Editing a minibinder against human threonylcarbamoyl-AMP synthase

The target is human threonylcarbamoyl-AMP synthase: VQAASPERAGWTEALRAAVAELRAGAVVAVPTDTLYGLACAASCSAALRAVYRLKGRSEAKPLAVCLGRVADVYRYCRVRVPEGLLKDLLPGPVTLVMERSEELNKDLNPFTPLVGIRIPDHAFMQDLAQMFEGPLALTSANLSSQASSLNVEEFQDLWPQLSLVIDGGQIGDGQSPECRLGSTVVDLSVPGKFGIIRPGCALESTTAILQQKYGLLPSHASYL

The starting minibinder is: MKLIIAKNHFLEVEFEDDGKYAIVRNKRTGEEKRVKAEFLRKIEVNGEEYAVYRIDFLGLSLFALEKKRRR

Modelled complex:
Amino acid sequence: VQAASPERAGWTEALRAAVAELRAGAVVAVPTDTLYGLACAASCSAALRAVYRLKGRSEAKPLAVCLGRVADVYRYCRVRVPEGLLKDLLPGPVTLVMERSEELNKDLNPFTPLVGIRIPDHAFMQDLAQMFEGPLALTSANLSSQASSLNVEEFQDLWPQLSLVIDGGQIGDGQSPECRLGSTVVDLSVPGKFGIIRPGCALESTTAILQQKYGLLPSHASYL
Amino acid sequence: MKLIIAKNHFLEVEFEDDGKYAIVRNKRTGEEKRVKAEFLRKIEVNGEEYAVYRIDFLGLSLFALEKKRRR
């Protein structure tokens, strides 16, 4: 069975189950290209609160938004970069921070006009976000005081509080600290410039695309 | 791909007394089936004990949690 064609009945049933739980306002754990994540409907304020409560996460820390397609970014963000740039980086292990639109729930990250966008390079997550047809709030599957998770057993303590855990197996090899860095987070909210908010797992490749192909300048002079 | 469930809106799992079988009900369709259950292990979360069982239902491989009674 290949990733592009999930022919196993279990794949489709898992997607349907996850969509049903997300639409019911539940919190679901999901595999991504970088780390296991907790997902909920971004439109459901109660689900957002549940994620913060479940993780013990400071309400000052934002949640990312997972979308199904690059085209959806234009609905939820004010895009100030060429579409080609979005397509070169998404899907991928990057979080692109841009100014949010009015389409996003006001209770999502209410302290900032910015939102971090993910389209994980992970077939299940892309199918899930597309089938759900709305923005998903996304954060790492771990208590805030603990390391990020590369397999479902690493967040076993959260299982009883989750409606559903999708076990996609081990992410990466789990052998080095670099495996747990998470996505590269880039601020693209200022035209012509980029800022690295978090180096993450794809810093070099992301920076190369931004500077060499699209000519964006880093926000900090020392970066040159 | 497998699923781990504890509480959810799509399946209801009721384990028989000996833990060798469970009744699984799809909440959306009403389909109900008695399936074999395999005890895997106990886990403890915040002072609560859970038994983890492996079951198969409708092509899904599931790890289902059963909260154990205190005492």
């Amino acid at each position: 069975v290949q990733a592009a064609s999930p022919e196993r009945a279990g794949w489709t049933e898992a997607l349907r189950a996850a969509v049903a739980e997300l639409r019911a306002g539940a919190v679901v754990a999901v595999p991504t290209d970088t780390l296991y994540g907790l997902a909920c409907a971004a439109s459901c304020s109660a689900a957002l609160r549940a994620v913060y409560r479940l993780k013990g996460r400071s309400e000052a820390k934002p949640l990312a938004v997972c979308l199904g397609r690059v085209a959806d970014v234009y609905r939820y963000c004010r895009v100030r970069v060429p579409e080609g740039l979005l397509k070169d980086l998404l899907p991928g292990p990057v979080t692109l921070v841009m100014e949010r639109s009015e389409e996003l729930n006001k209770d999502l990250n209410p302290f900032t006009p910015l939102v971090g966008i993910r389209i994980p390079d992970h077939a299940f997550m892309q199918d899930l976000a597309q089938m759900f047809e709305g923005p998903l709030a996304l954060t790492s599957a771990n208590l805030s005081s603990q390391a990020s998770s590369l397999n479902v057993e690493e967040f076993q303590d959260l299982w009883p509080q989750l409606s559903l855990v999708i076990d996609g197996g081990q992410i990466g090899d789990g052998q080095s600290p670099e495996c747990r860095l998470g996505s590269t987070v880039v601020d693209l909210s200022v035209p012509g410039k980029f800022g690295i908010i978090r180096p993450g797992c794809a810093l070099e490749s992301t920076t190369a695309i931004l500077q060499q192909k699209y000519g964006l300048l880093p926000s900090h002079a020392s970066y040159l | 791909m497998k699923l781990i469930i504890a509480k959810n809106h799509f399946l209801e799992v009721e384990f028989e007394d000996d833990g060798k079988y469970a009744i699984v009900r799809n909440k959306r369709t009403g389909e109900e089936k008695r399936v074999k259950a395999e005890f895997l292990r106990k886990i403890e979360v915040n002072g609560e004990e859970y038994a983890v069982y492996r079951i198969d239902f409708l092509g899904l491989s599931l790890f289902a949690l059963e909260k154990k009674r205190r005492r």

Every structure and binding outcome here comes from prediction, and none has been measured.

The first design carries K2I, I4R and K36R, and its predicted binding strength shrinks sharply. In the starting binder, K2 and I4 pair through their backbones with target D167 and V165. K2 also forms a salt bridge to that aspartate, while I4 rests against target V152, W159 and V165. Binder K36 has no lasting contact. The edited binder cannot be placed reliably, so I can only suspect the charge brought to that greasy patch at position 4.

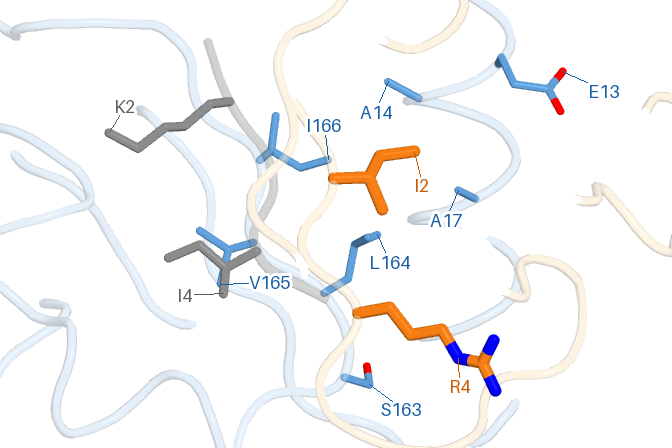
K2I and I4R near target L164, V165 and I166, with the old binder overlaid on the new pose, old side chains gray, new ones orange and target residues blue. In every panel, a dashed line is a polar contact in that particular model; the text counts only contacts that most of the models share.

Next, F10Y, G19D and V45A are predicted to make the starting binder stick more tightly. Binder F10 lay against target A17, E21 and L164. The tyrosine lies along the target helix at E13, R16, A17 and A20, hydrogen bonding to E13 and, through its backbone, to E21. Binder N8 gains a bond to the backbone of target S163. Binder A45 touches target D157 and P160 as valine did, and position 19 stays out of the interface. All three edits carry forward.

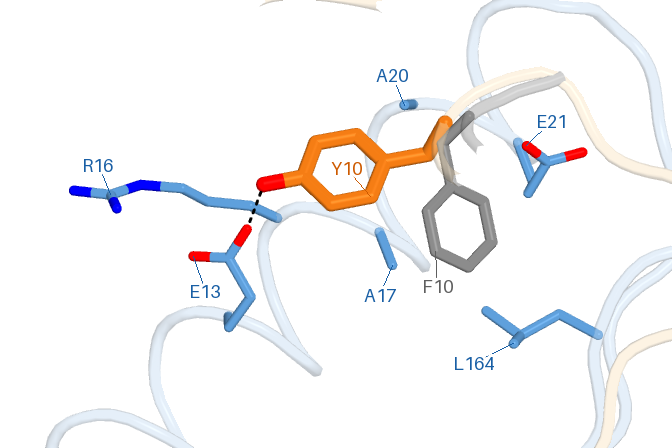
F10Y beside target E13, R16, A17, A20 and E21.

For Y10F alone, compared with the best design so far, the computed outcome is a loss. The ring keeps target A17 and A20 but gives up R16 and the bond to E13, and binder N8 loses its bond to target S163. Only a hydroxyl has been removed, so it probably anchors the ring along the helix.

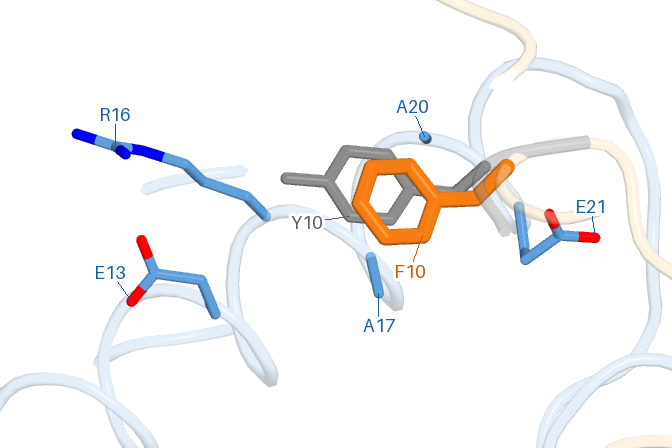
Y10F beside target E13, R16, A17 and A20.

The combination of L3Y, I4L and N8K hurts predicted binding badly. The pose shifts: binder L4 takes over target A14 and L164 from position 3, whose tyrosine now pairs with target D167. Binder M1 leaves target W11, F124 and I166, and binder K8 keeps none of the asparagine's contacts. The strand seems to have slipped by a residue, though no single edit can be blamed.

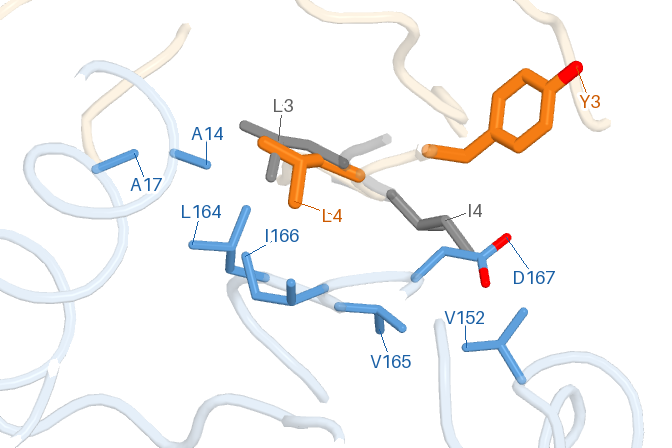
I4L and L3Y among target A14, L164, V165, I166 and D167.

Carrying K2I, I5K and Y10L, the modelled complex appears far less stable than the best design so far. Here the strand seems to slip the other way. Binder I2 trades target D167 for A14 and L164, binder L3 pairs with target V165, and binder M1 again leaves its hydrophobic site. Position 5, formerly in glancing contact, bonds to the backbone of target P160, while binder L10 only grazes the helix that tyrosine held.

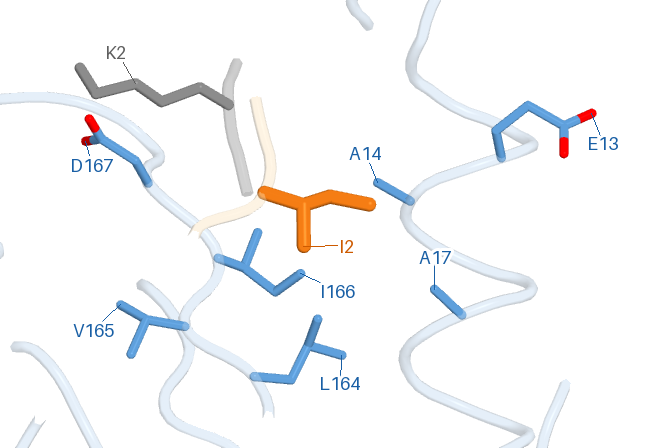
K2I near target A14, L164 and D167.

With Y10F, A45V and L58S, the predicted grip is much looser than before. Position 10 again loses its bond to target E13, and binder K2 loses its salt bridge. Valine at 45 touches the same residues as alanine, and position 58 has no stable contact either way. The contacts do not clearly explain why this costs more than Y10F alone.

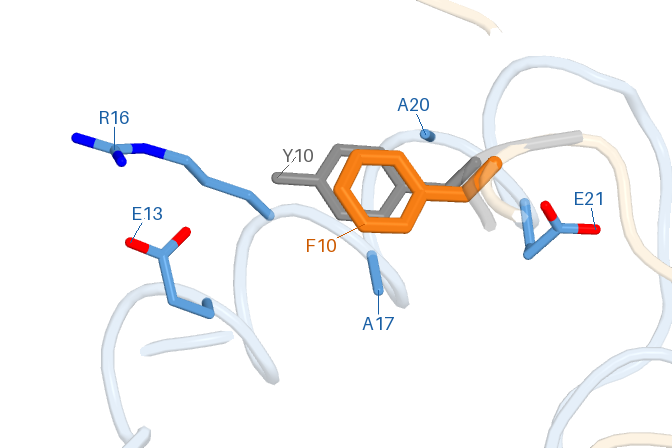
Y10F with target E13, A17 and E21.

For the M1L, L3F and V52M design, computed binding strength falls steeply. Binder L1 keeps target W11, F124 and I166, binder F3 adds target I166 to the leucine's contacts, and position 52 goes from brushing target W159 to resting on it. Meanwhile binder I4 loses target V152, and the K2 salt bridge goes. The added bulk may unseat the strand.

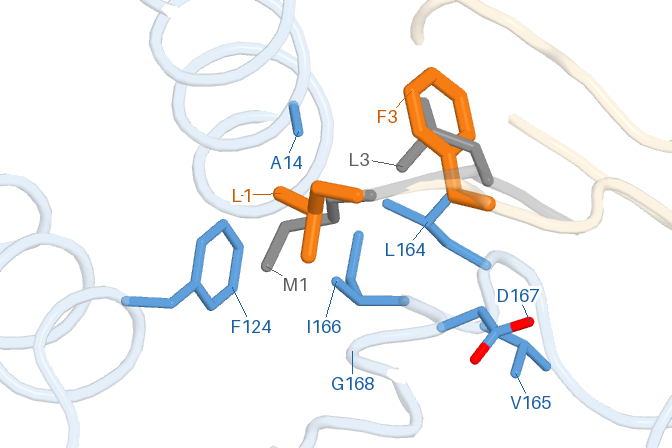
M1L and L3F near target A14, F124, L164 and I166.

Put simply, M1V, H9Y and I43Y are expected to make the binder stick far less tightly. The shorter valine keeps target W11 and F124 but no longer reaches I166. Binder Y9 adds target A26 but lacks the histidine's side-chain bond to target E21. Binder Y43 settles against target Q156 and W159, which isoleucine only skimmed. The new contacts apparently do not make up for the lost ones.

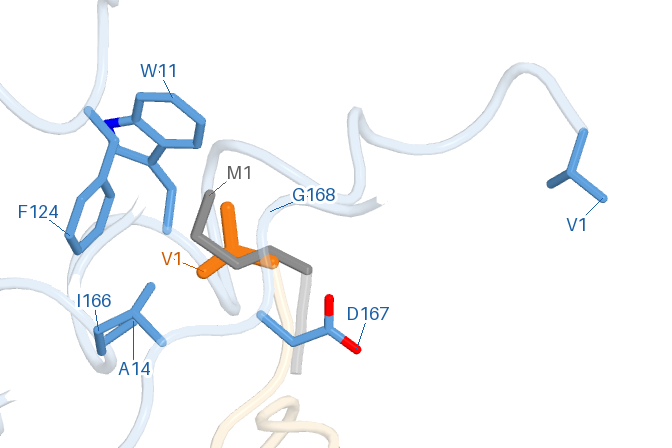
M1V near target W11, F124 and I166.

The predicted outcome for M1T, Y10R and L60K, against the best design so far, is a large loss. No dependable pose emerges, so there are no new contacts to read. Binder M1 had occupied a hydrophobic site, and binder Y10 and L60 both lay against target E13. Positive charges offered to that glutamate do not seem enough to rescue the combination.

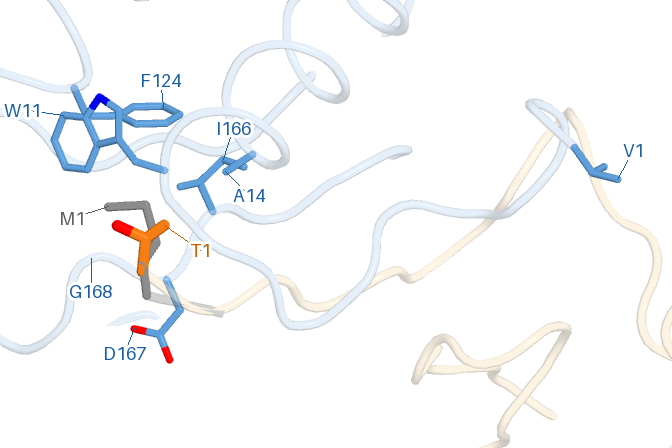
M1T near target W11, F124 and I166.

Together, N8F, Y10D and R28G greatly weaken modelled binding. Binder F8 still touches target E21 but loses the bond to S163. Binder D10 gives up the tyrosine's contacts and puts a negative charge near target E21, which probably repels it. Removing binder R28 ends a like-charge approach to target R16, but any benefit is outweighed.

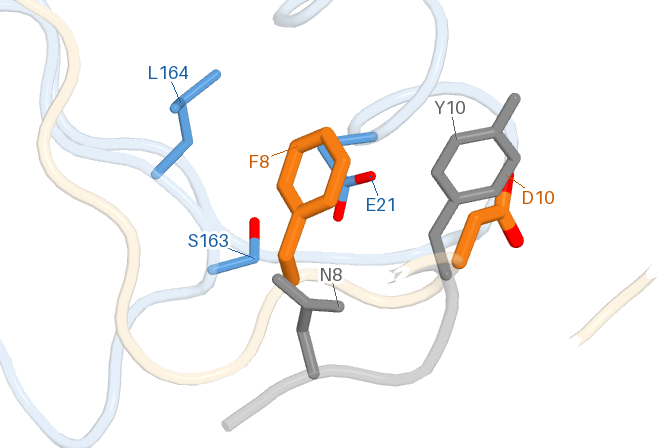
Y10D and N8F near target E21, S163 and L164, with the old binder overlaid on the new pose.

With I4L, K7S and Y10L, the predicted complex looks much less stable than the best design so far. Binder L4 keeps the strand pairing but loses target V152, suggesting that isoleucine's shape fits better. Binder L10 covers only target A17 and A20, without either of the tyrosine's hydrogen bonds. Position 7 makes only light contact before and after.

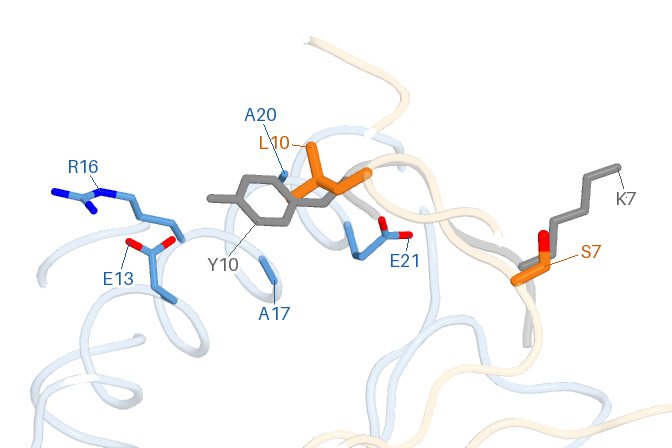
Y10L and K7S, with target E13, A17, A20 and E21.

The F63L design's predicted grip is tighter than before, and the edit is kept. Neither side chain makes steady contact with the target, so the contacts do not explain the gain, which might come from packing within the binder. The salt bridge from binder K2 to target D167 disappears here too, so its loss alone is unlikely to explain the earlier setbacks.

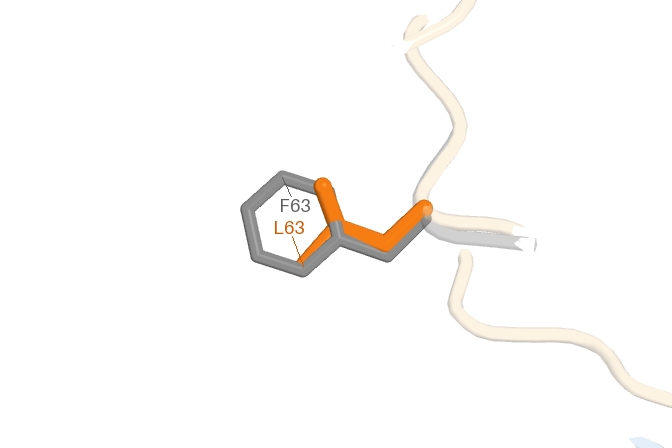
F63L, with no target residue close enough to draw.

With N8S, I55L and L62I added, computed binding strength grows slightly. Binder N8 touched target E21 and bonded to S163, whereas the serine hydrogen bonds directly to that glutamate. Binder K7 gains contact with target Q161, and binder positions 55 and 62 remain outside the interface. The small gain cannot be assigned to one edit, and all three carry forward.

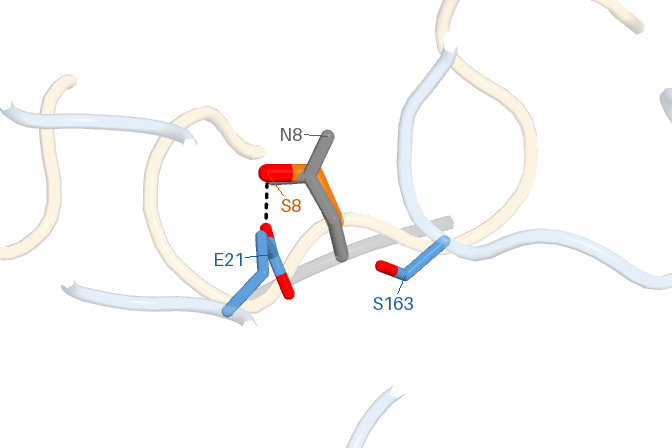
N8S beside target E21 and S163.

L3I, H9F and A45I are predicted to make this binder stick slightly less tightly. Position 3 trades target A14 for I166, and binder I45 adds target Q156 to the alanine's contacts. Binder F9 keeps the backbone bond to target E21 but cannot make the histidine's side-chain bond, and binder Y10 loses its bond to target E13. Those polar losses may outweigh the added packing, and the edits are dropped.

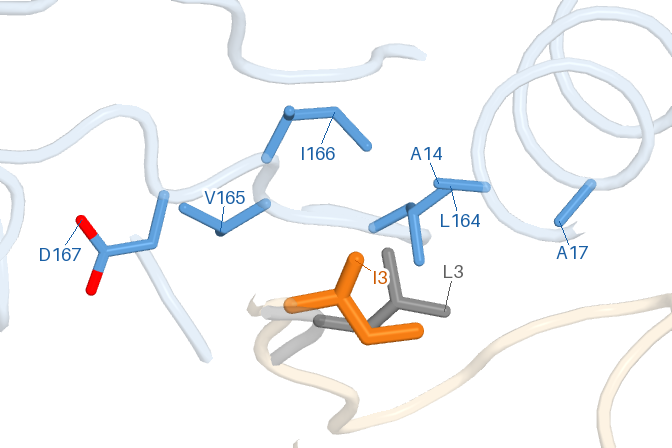
L3I near target A14, L164 and I166.

The best design overall carries F10Y, G19D, V45A, F63L, N8S, I55L and L62I, and is predicted to bind far better than the start: MKLIIAKSHYLEVEFEDDDKYAIVRNKRTGEEKRVKAEFLRKIEANGEEYAVYRLDFLGLSILALEKKRRR

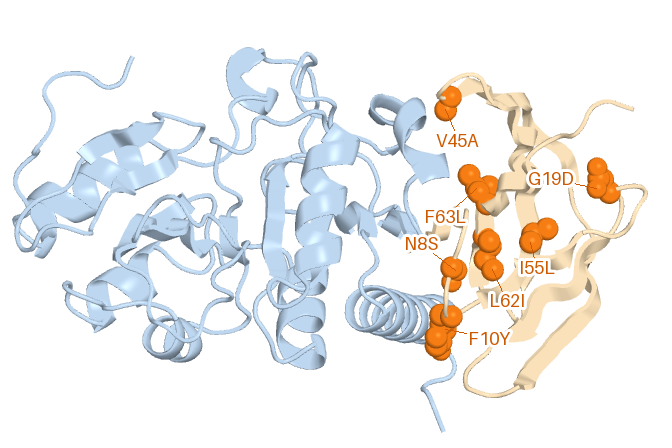
The whole final complex, with the target pale blue, the binder pale orange and side chains that differ from the start as orange spheres.

The predictions favor a binder that pairs a strand with the target's own, through backbone bonds from binder positions 2 and 4 to target D167 and V165. That strand does best with closely fitted hydrophobic side chains: M1 against target W11, F124 and I166, L3 against target A14 and L164, and I4 against target V152 and W159. These positions were only edited in combination, so each preference is tentative. Binder A6, A45, Y50 and L65 add nonpolar cover around target P160.

Along the target helix, the predictions favor hydrogen-bond donors. The clearest case is tyrosine at binder position 10, whose ring covers target A17 and A20 while it bonds to target E13. Binder S8 and H9 supply the bonds to target E21. The things to avoid appear to be charge or extra bulk at the strand's hydrophobic positions, edits that shift its register, a negative charge near target E21, and side chains at binder positions 8 to 10 that give up the hydrogen bonds to those two glutamates.